# Reading an Interface Residue by Residue: A Nanobody against a VapC-Family Toxin

The target is a VapC-family toxin from a bacterial type II toxin-antitoxin system.

Target sequence: MRILLDTHIVLWALADSPRLSARAREVLTDPANDCWVSSGSVWEIVIKVALGKHHLGFPLAQLEAAIAEAGFQSLDVTMRHALAVEYVKTPHADPFDRLLLAQCEVETLRLLTTDKSLSQLHVALAC

Starting nanobody, numbered like the target from the first residue shown: QVQLVESGGGLVQAGGTLKLSCAASGSTSNIYLMAWYRQAPGKQRELVASIRLSRLRSYADSVKGRFTISKDNAENTLYLRMNSLKPEDTAVYYCKARSRKGGSSYDYWGQGTQVTVSS

Structure prediction before any mutation:
């Protein structure tokens, strides 16, 4: 299965956080899955670190290498992805979540998320 | 480009313990996921345990609480510690590694090691 990781899942996977559920761990370690990280999530992480809302535990300059070492594929945000946000039908979702949902539609990915409001969507994998 | 060699199998009595090893050699720096599979006579090969980043682990329901997967990055060796062994754990155990190079993923398999659990 082709899976896009939401931003919290990326952070928790790289840190081996106890916040990762057993279901999330199964998805992340299932050899049948191909896991992707959006550059939109990377941008969200940069913002959270700059605002003092997250401590990464290593320099931001190493984030891309950490993602690659974990075997996650990088997904750039394209003009097509940005325009596709118009068709996302979750108006209460934050802009980063709406972008990830748009990327899932365009690229045919499933979103791994803990957000209950998103996990009701057909594209979402609840964890 | 990756070679996997399993060892540590053998005959053990029910309730016993074994530790399997899988030594990886070759182009090992690109390995991001390793796993143990097993195949019992007349059955399909099944996933037993998996590890990503030497930290994120998952297990088949049938082995949870009894088996532990781990990896030594310095020695490029995957382990499976099997406690409280049961006759139904009798199988050939295979090591798998997955690497990424140039945007493509590659799977490598070991030749297997036999585990036999007597009642």
């Amino acid at each position: 299965m082709r899976i896009l990781l939401d931003t919290h899942i990326v952070l928790w996977a790289l840190a081996d956080s106890p916040r990762l559920s057993a279901r999330a761990r199964e998805v992340l370690t299932d050899p049948a899955n191909d896991c992707w990280v959006s550059s939109g999530s990377v941008w969200e992480i940069v913002i959270k670190v700059a605002l003092g809302k997250h401590h990464l535990g290593f320099p931001l300059a190493q984030l891309e290498a950490a993602i690659a070492e974990a075997g996650f594929q990088s997904l750039d945000v394209t003009m097509r992805h940005a325009l596709a946000v118009e068709y996302v039908k979750t108006p209460h979702a934050d802009p980063f979540d709406r972008l990830l949902l748009a990327q899932c539609e365009v690229e045919t990915l499933r979103l791994l998320t803990t957000d209950k409001s998103l996990s009701q969507l057909h594209v979402a994998l609840a964890c | 480009q990756v070679q996997l060699v399993e060892s540590g199998g053998g005959l053990v009595q029910a309730g016993g313990t074994l530790k399997l090893s899988c030594a990886a050699s070759g182009s090992t720096s690109n390995i991001y996921l390793m796993a143990w599979y097993r195949q019992a006579p007349g059955k399909q090969r099944e996933l037993v345990a998996s590890i990503r980043l030497s930290r994120l682990r998952s297990y088949a329901d049938s082995v949870k609480g009894r088996f532990t997967i781990s990896k030594d990055n310095a020695e490029n060796t995957l382990y499976l510690r099997m406690n409280s062994l049961k006759p139904e754990d009798t199988a050939v155990y295979y090591c798998k590694a997955r690497s990424r190079k140039g945007g493509s993923s590659y799977d490598y398999w070991g030749q297997g090691t036999q585990v036999t659990v007597s009642s």

Every structure and every outcome described here is a model's prediction, not an experimental measurement.

## Around Arg100 of the third loop

Grafting phenylalanine in place of Ser50 and histidine in place of Arg100 onto the incumbent, here the starting design, is predicted to loosen its grip on the target severely. In the incumbent, Ser50, in the binder's second loop, hydrogen-bonds to the backbone of the target's Thr29 and rests against that residue. Arg100, in the third loop, forms a salt bridge with the target's Asp34, hydrogen-bonds to the backbone of Gly71 and lies against Gln73. The model finds no dependable placement for either replacement, so their new contacts cannot be read. One likely factor is that bulky phenylalanine cannot offer the hydrogen bond that small, polar serine does. The incumbent stays.

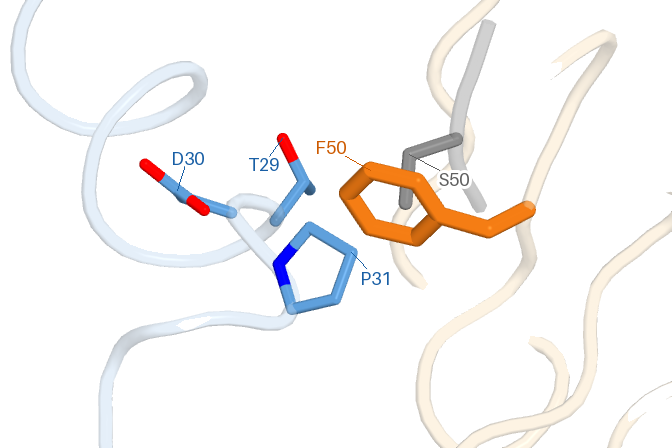
Phenylalanine (orange) in place of Ser50 (gray), with the target's Thr29, Asp30 and Pro31 in blue. Here and below, any dashes link polar atoms that lie close in one sampled model; the text follows the consensus of the predictions, so the two can differ.

According to the prediction, phenylalanine in place of Tyr32, asparagine in place of Ser54 and serine in place of Arg100 together make the binder worse at holding the target. In the first loop, Phe32 still lies against the target's Ala70 and Gly71, as Tyr32 does. Position 54, in the second loop, has no lasting target contact before or after. Ser100 has none either, so everything Arg100 does is lost, probably because serine is short and uncharged. Arg98 gains a salt bridge with the target's Asp34 and Ser50 a hydrogen bond with Thr29, yet the prediction still falls. The binder's Asp61 also comes near the target's Glu26, which carries the same charge. The incumbent is unchanged.

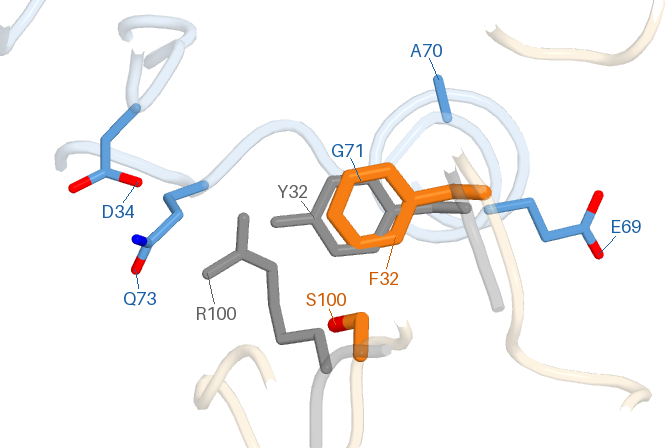
Phenylalanine in place of Tyr32 and serine in place of Arg100, near the target's Asp34, Glu69, Ala70, Gly71 and Gln73.

With isoleucine in place of Leu53, serine in place of Leu56 and tyrosine in place of Arg100, binding is predicted to come out far weaker than for the incumbent. In the incumbent's second loop, Leu53 rests on the target's Ala70, while Leu56 touches Ala13, Asp16 and Leu28. None of the replacements settles into a trustworthy position. Serine, small and polar, is probably a poor stand-in for leucine beside Ala13 and Leu28, though the three changes cannot be separated. The starting design remains the incumbent.

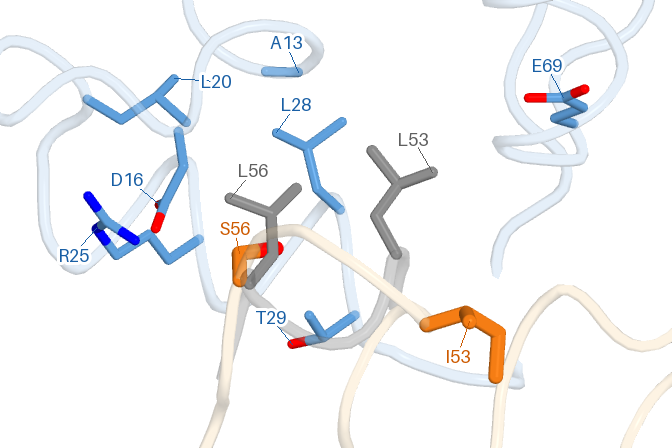
Isoleucine in place of Leu53 and serine in place of Leu56, laid onto the earlier design's pose, near the target's Ala13, Asp16, Leu20, Arg25, Leu28, Thr29 and Glu69.

## From Tyr32 across the second loop

Following alanine in place of Tyr32 and lysine in place of Arg55, predicted binding to the target is reduced. Ala32 keeps the contact with the target's Ala70 but loses the one with Gly71, plausibly because its side chain is so much smaller. In the second loop, Lys55 lies against the target's Asp16 just as Arg55 does, and the positive charge is preserved. Elsewhere, Arg100 loses its hydrogen bond to the backbone of Gly71. Neither replacement is carried forward.

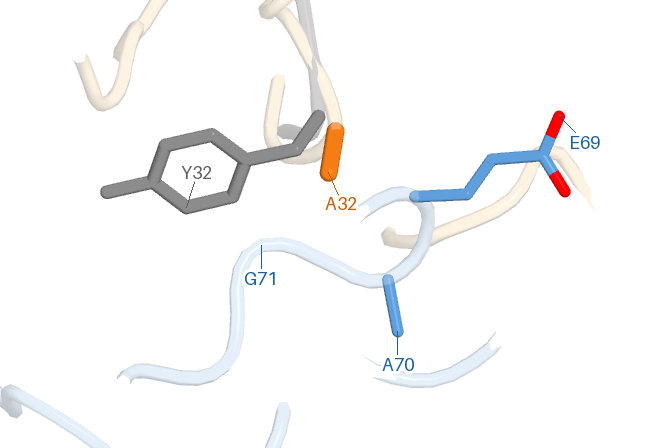
Alanine in place of Tyr32, near the target's Glu69, Ala70 and Gly71.

The predicted outcome of arginine in place of Ser50, asparagine in place of Arg57 and phenylalanine in place of Ser58 is a strongly destabilized complex. All three positions lie in the second loop. Ser50 bonds to the backbone of the target's Thr29; Ser58 touches Glu26 and hydrogen-bonds with Thr29; Arg57 makes only slight contact with Arg25 and Thr29. No reliable pose emerges for the new side chains. Larger groups at positions 50 and 58 may crowd a surface that the two serines fit. The incumbent holds its place.

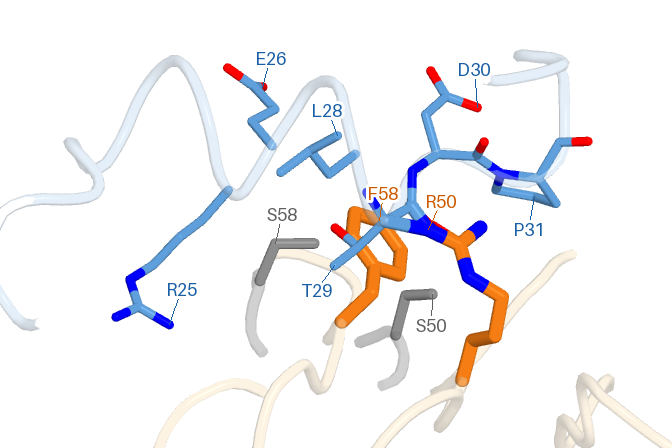
Arginine in place of Ser50 and phenylalanine in place of Ser58, near the target's Arg25, Glu26, Leu28, Thr29, Asp30 and Pro31.

Grafting phenylalanine in place of Tyr32, phenylalanine in place of Leu53 and arginine in place of Ser58 onto the incumbent is predicted to loosen its grip greatly. The contacts at stake are those of Tyr32 with the target's Ala70 and Gly71, of Leu53 with Ala70, and of Ser58 with Glu26 and Thr29. The replacements have no placement worth interpreting. On charge alone, arginine might seem to suit Glu26, but its size may count against it where serine sits. The incumbent stands.

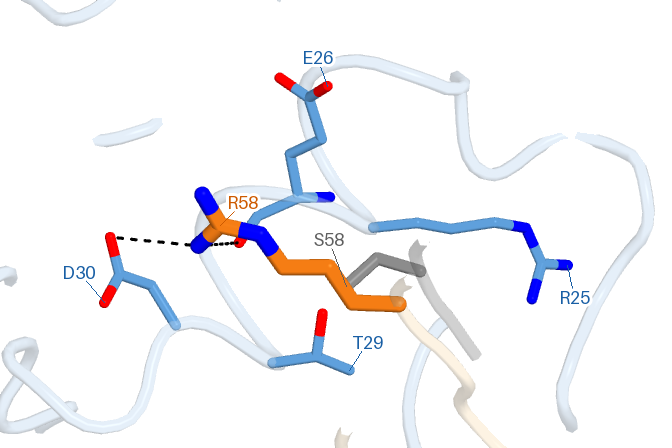
Arginine in place of Ser58, near the target's Arg25, Glu26, Thr29 and Asp30.

According to the prediction, alanine in place of Arg52, histidine in place of Ser58 and isoleucine in place of Arg98 make the binder much worse at holding the target. Arg52, in the second loop, hydrogen-bonds to the backbones of the target's Leu28 and Ala70 and lies against Phe72. Arg98, in the third, hydrogen-bonds to the backbone of Pro31 and rests on that residue. The model is unsure where the new side chains go, but alanine and isoleucine have no side-chain group able to form such hydrogen bonds, which probably contributes. The incumbent is kept.

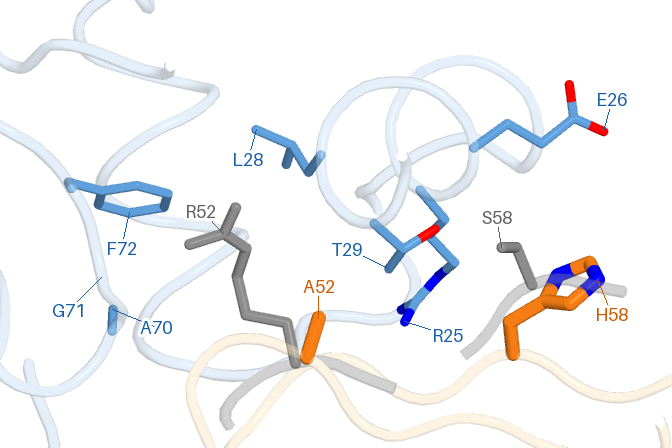
Alanine in place of Arg52 and histidine in place of Ser58, near the target's Arg25, Glu26, Leu28, Thr29, Ala70, Gly71 and Phe72.

With phenylalanine in place of Tyr32, alanine in place of Leu33 and asparagine in place of Arg100, binding is predicted to come out far weaker than for the incumbent. Leu33, in the first loop, rests against the target's Thr29 and Pro31; Arg100 pairs with Asp34. The replacements' own contacts remain unresolved. Asparagine is polar but uncharged, so it cannot form a salt bridge with Asp34, a likely part of the loss. Nothing is carried forward.

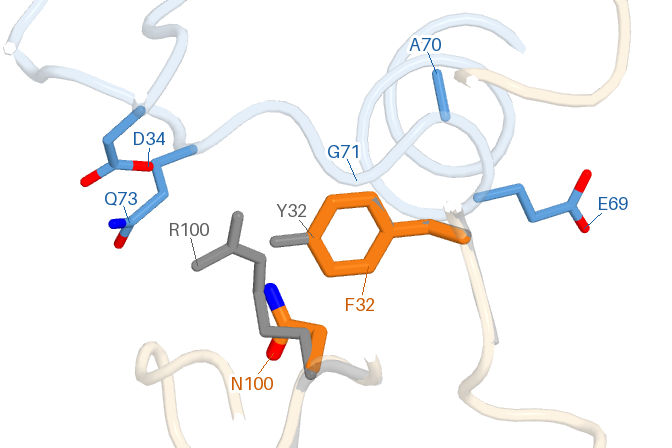
Phenylalanine in place of Tyr32 and asparagine in place of Arg100, laid onto the earlier design's pose, near the target's Asp34, Glu69, Ala70, Gly71 and Gln73.

Following asparagine in place of Leu56 and tyrosine in place of Ser58, predicted binding to the target is sharply reduced. Leu56 touches the target's Ala13, Asp16 and Leu28, and Ser58 meets Glu26 and Thr29. No firm position is predicted for either newcomer. Asparagine's polar side chain probably suits the neighborhood of Ala13 and Leu28 less well than leucine's, but tyrosine's share is unknown. The incumbent does not change.

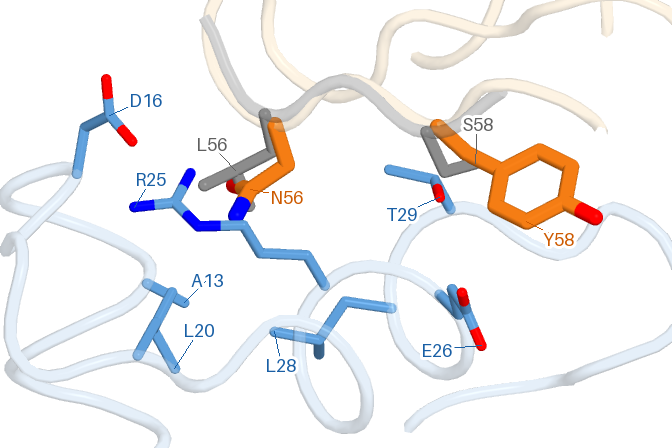
Asparagine in place of Leu56 and tyrosine in place of Ser58, laid onto the earlier design's pose, near the target's Ala13, Asp16, Leu20, Arg25, Glu26, Leu28 and Thr29.

The predicted outcome of threonine in place of Leu53 and phenylalanine in place of Leu56 is a heavily destabilized complex. The incumbent's leucines rest on the target's Ala70 and on Ala13, Asp16 and Leu28, respectively. The replacements' positions are too uncertain to compare. Phenylalanine is as hydrophobic as position 56 seems to favor, but it is larger than leucine and may not fit. The starting design is still the incumbent.

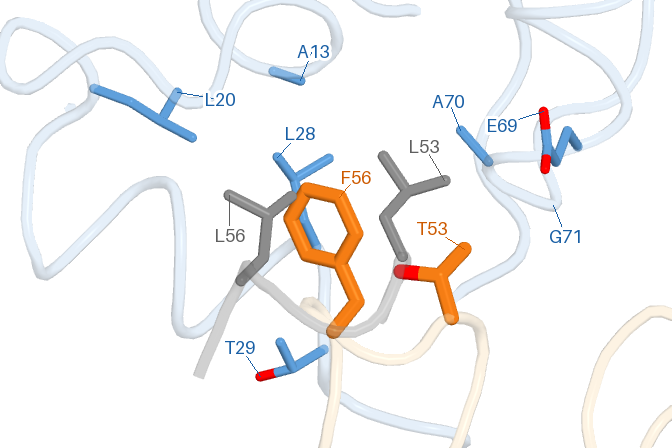
Threonine in place of Leu53 and phenylalanine in place of Leu56, near the target's Ala13, Leu20, Leu28, Thr29, Glu69, Ala70 and Gly71.

## The first loop and the middle of the second

Grafting phenylalanine in place of Tyr32 and lysine in place of Arg57 onto the incumbent is predicted to improve its grip on the target. Phe32 keeps its contact with the target's Gly71 but gives up Ala70. Lys57 retains both the positive charge and the slight contacts with Arg25 and Thr29. In the third loop, Arg98 gains a hydrogen bond to the backbone of Asn33 and a salt bridge with Asp34, while Arg100 loses its own salt bridge there. These contacts do not clearly explain the gain. Both replacements enter the incumbent.

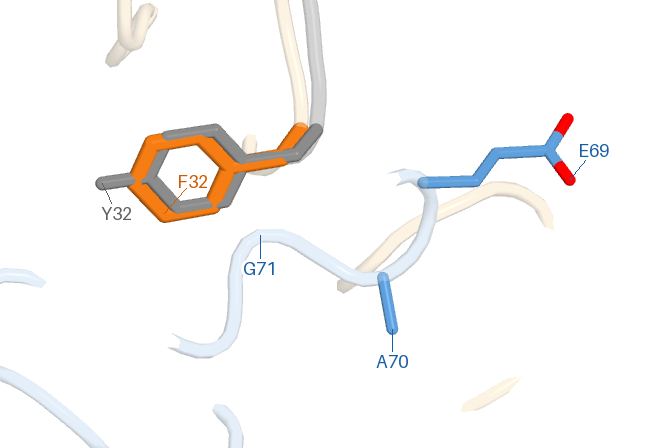
Phenylalanine in place of Tyr32, near the target's Glu69, Ala70 and Gly71.

According to the prediction, tyrosine in place of Phe32, proline in place of Ala35 and isoleucine in place of Leu56 make the binder better at holding the target. Tyr32, the original residue, again touches both Ala70 and Gly71 of the target. In the first loop, Ala35 only grazes Pro31, whereas Pro35 rests against it. Leu56 touches Ala13 and Asp16; Ile56 leaves Asp16 but reaches Ala13, Leu20, Arg25, Leu28 and Thr29. Arg98 loses its bonds to Asn33 and Asp34. The broader contact at positions 35 and 56 may outweigh that loss, though no candidate separates the three changes. All three join Lys57 in the new incumbent.

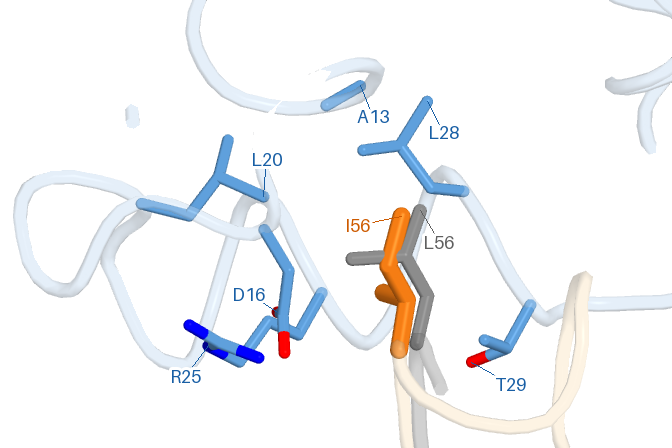
Isoleucine in place of Leu56, near the target's Ala13, Asp16, Leu20, Arg25, Leu28 and Thr29.

## All three loops against the new incumbent

With histidine in place of Ile51, of Ser58 and of Arg100, binding is predicted to come out far weaker than for the incumbent. Ile51, in the second loop, only brushes the target's Thr29. Ser58 contacts Glu26 and Thr29, and Arg100 once more holds the salt bridge with Asp34. The histidines have no dependable placement. Histidine is shorter than arginine and usually less charged, so it is probably a weaker partner for Asp34. The incumbent stays.

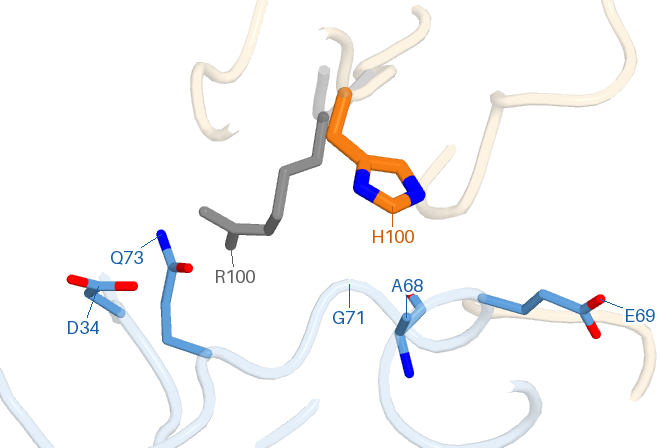
Histidine in place of Arg100, near the target's Asp34, Ala68, Glu69, Gly71 and Gln73.

Following valine in place of Leu33 and threonine in place of Ile56, predicted binding to the target is severely reduced. Leu33 rests on the target's Thr29 and Pro31, and Ile56 on Ala13, Leu20, Arg25, Leu28 and Thr29. The replacements' contacts cannot be read with confidence. Threonine is close to isoleucine in shape but more polar, which may cost it hydrophobic contact. Neither change is kept.

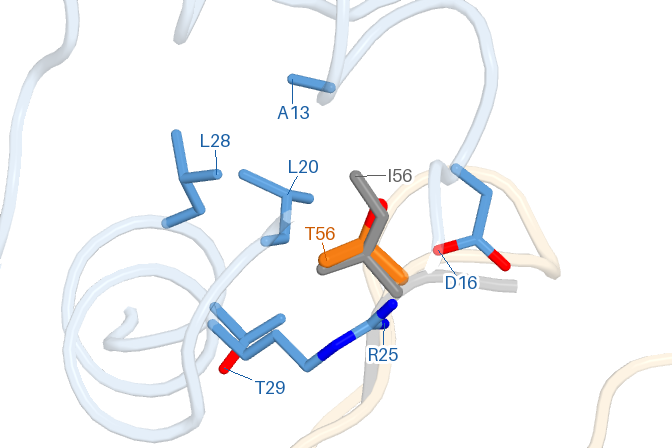
Threonine in place of Ile56, near the target's Ala13, Asp16, Leu20, Arg25, Leu28 and Thr29.

The predicted outcome of threonine in place of Tyr32 and leucine in place of Arg100 is a badly destabilized complex. Thr32 touches the target's Gly71 but not Ala70. Leu100 lies against Asp34, Trp36 and Gln73, but has no charge to pair with Asp34, a probable weakness. The binder's Tyr37 now meets Pro31, and Arg52 exchanges its hydrogen bond to the backbone of Ala70 for one to that of Asn33, also touching Cys35. Arg55 leaves Asp16, and Ser58 leaves Glu26. The incumbent is unchanged.

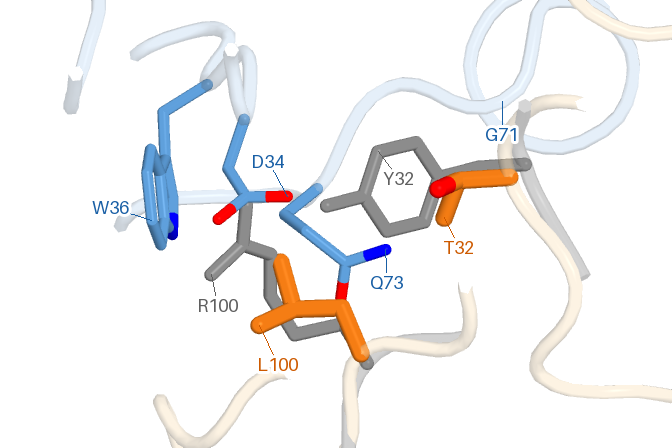
Threonine in place of Tyr32 and leucine in place of Arg100, with the old binder laid onto the new pose, near the target's Asp34, Trp36, Gly71 and Gln73.

Grafting phenylalanine in place of Leu33 and asparagine in place of Ser50 onto the incumbent is predicted to loosen its grip drastically. Phe33 actually touches more of the target, adding Leu28 and Asp30 to Thr29 and Pro31, and Asn50 keeps serine's contacts with Thr29. Yet Pro35 loses Pro31 and Ser58 loses Glu26, while Asp61 moves away from the like-charged Glu26. The larger phenylalanine may push its neighbors out of place. The incumbent remains.

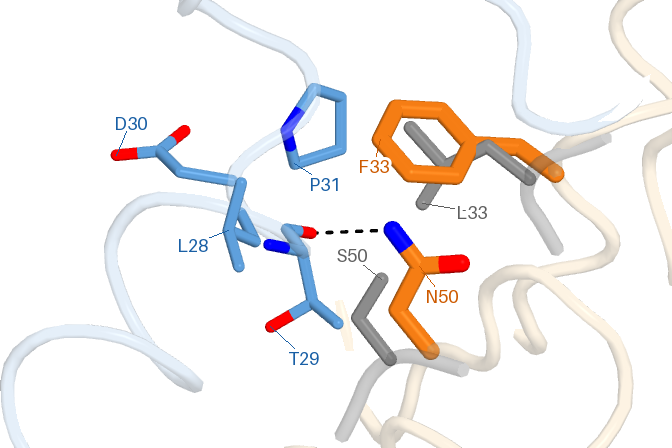
Phenylalanine in place of Leu33 and asparagine in place of Ser50, near the target's Leu28, Thr29, Asp30 and Pro31.

According to the prediction, proline in place of Ser58 and arginine in place of Lys96 make the binder far worse at holding the target. Ser58 touches the target's Glu26 and hydrogen-bonds with Thr29; Lys96, in the third loop, barely reaches Pro31. Neither replacement has a clear pose. Proline's side chain cannot hydrogen-bond, a likely handicap beside Thr29, whereas arginine preserves the charge at position 96. The incumbent is retained.

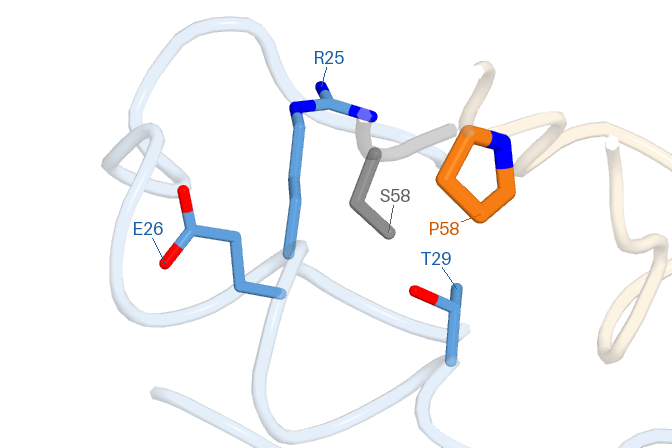
Proline in place of Ser58, near the target's Arg25, Glu26 and Thr29.

## The finished interface

The overall best is therefore the incumbent with Pro35, Ile56 and Lys57, and with Tyr32 as at the start. It is predicted to be far better than the starting design.

Final nanobody: QVQLVESGGGLVQAGGTLKLSCAASGSTSNIYLMPWYRQAPGKQRELVASIRLSRIKSYADSVKGRFTISKDNAENTLYLRMNSLKPEDTAVYYCKARSRKGGSSYDYWGQGTQVTVSS

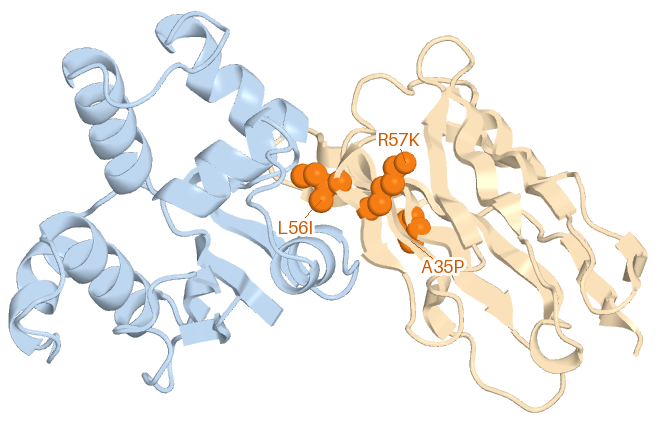
The whole final complex, with the target in pale blue, the binder in pale orange, and the side chains that differ from the start, Pro35, Ile56 and Lys57, as orange spheres.

## What this target wants from a binder

The predictions favor a positive, hydrogen-bonding side chain at position 100, facing the target's Asp34 and Gly71. Histidine, serine, tyrosine, asparagine and leucine all appear there in weaker candidates, always alongside other changes. Arg52 and Arg98 also seem worth keeping for their bonds to the target's backbone, though they are replaced only once, and together.

Position 56 favors a mid-sized hydrophobic residue against Ala13, Leu20 and Leu28. Isoleucine belongs to a successful combination, while polar serine, asparagine and threonine, and bulkier phenylalanine, belong to failing ones. Leucine looks safest at positions 33 and 53, and proline at 35 adds contact with Pro31.

Small, polar serine is favored at positions 50 and 58, near Thr29 and Glu26; every substitute tried there accompanies a steep predicted loss. An aromatic residue suits position 32, beside Ala70 and Gly71, but the choice between tyrosine and phenylalanine is unsettled. A positive charge at position 57 is compatible with improvement.

What the predictions advise against is losing the charge opposite Asp34, placing polar groups at position 56, and crowding the serines near Thr29. Because replacements were always made in combination, these are preferences to test, not proven rules.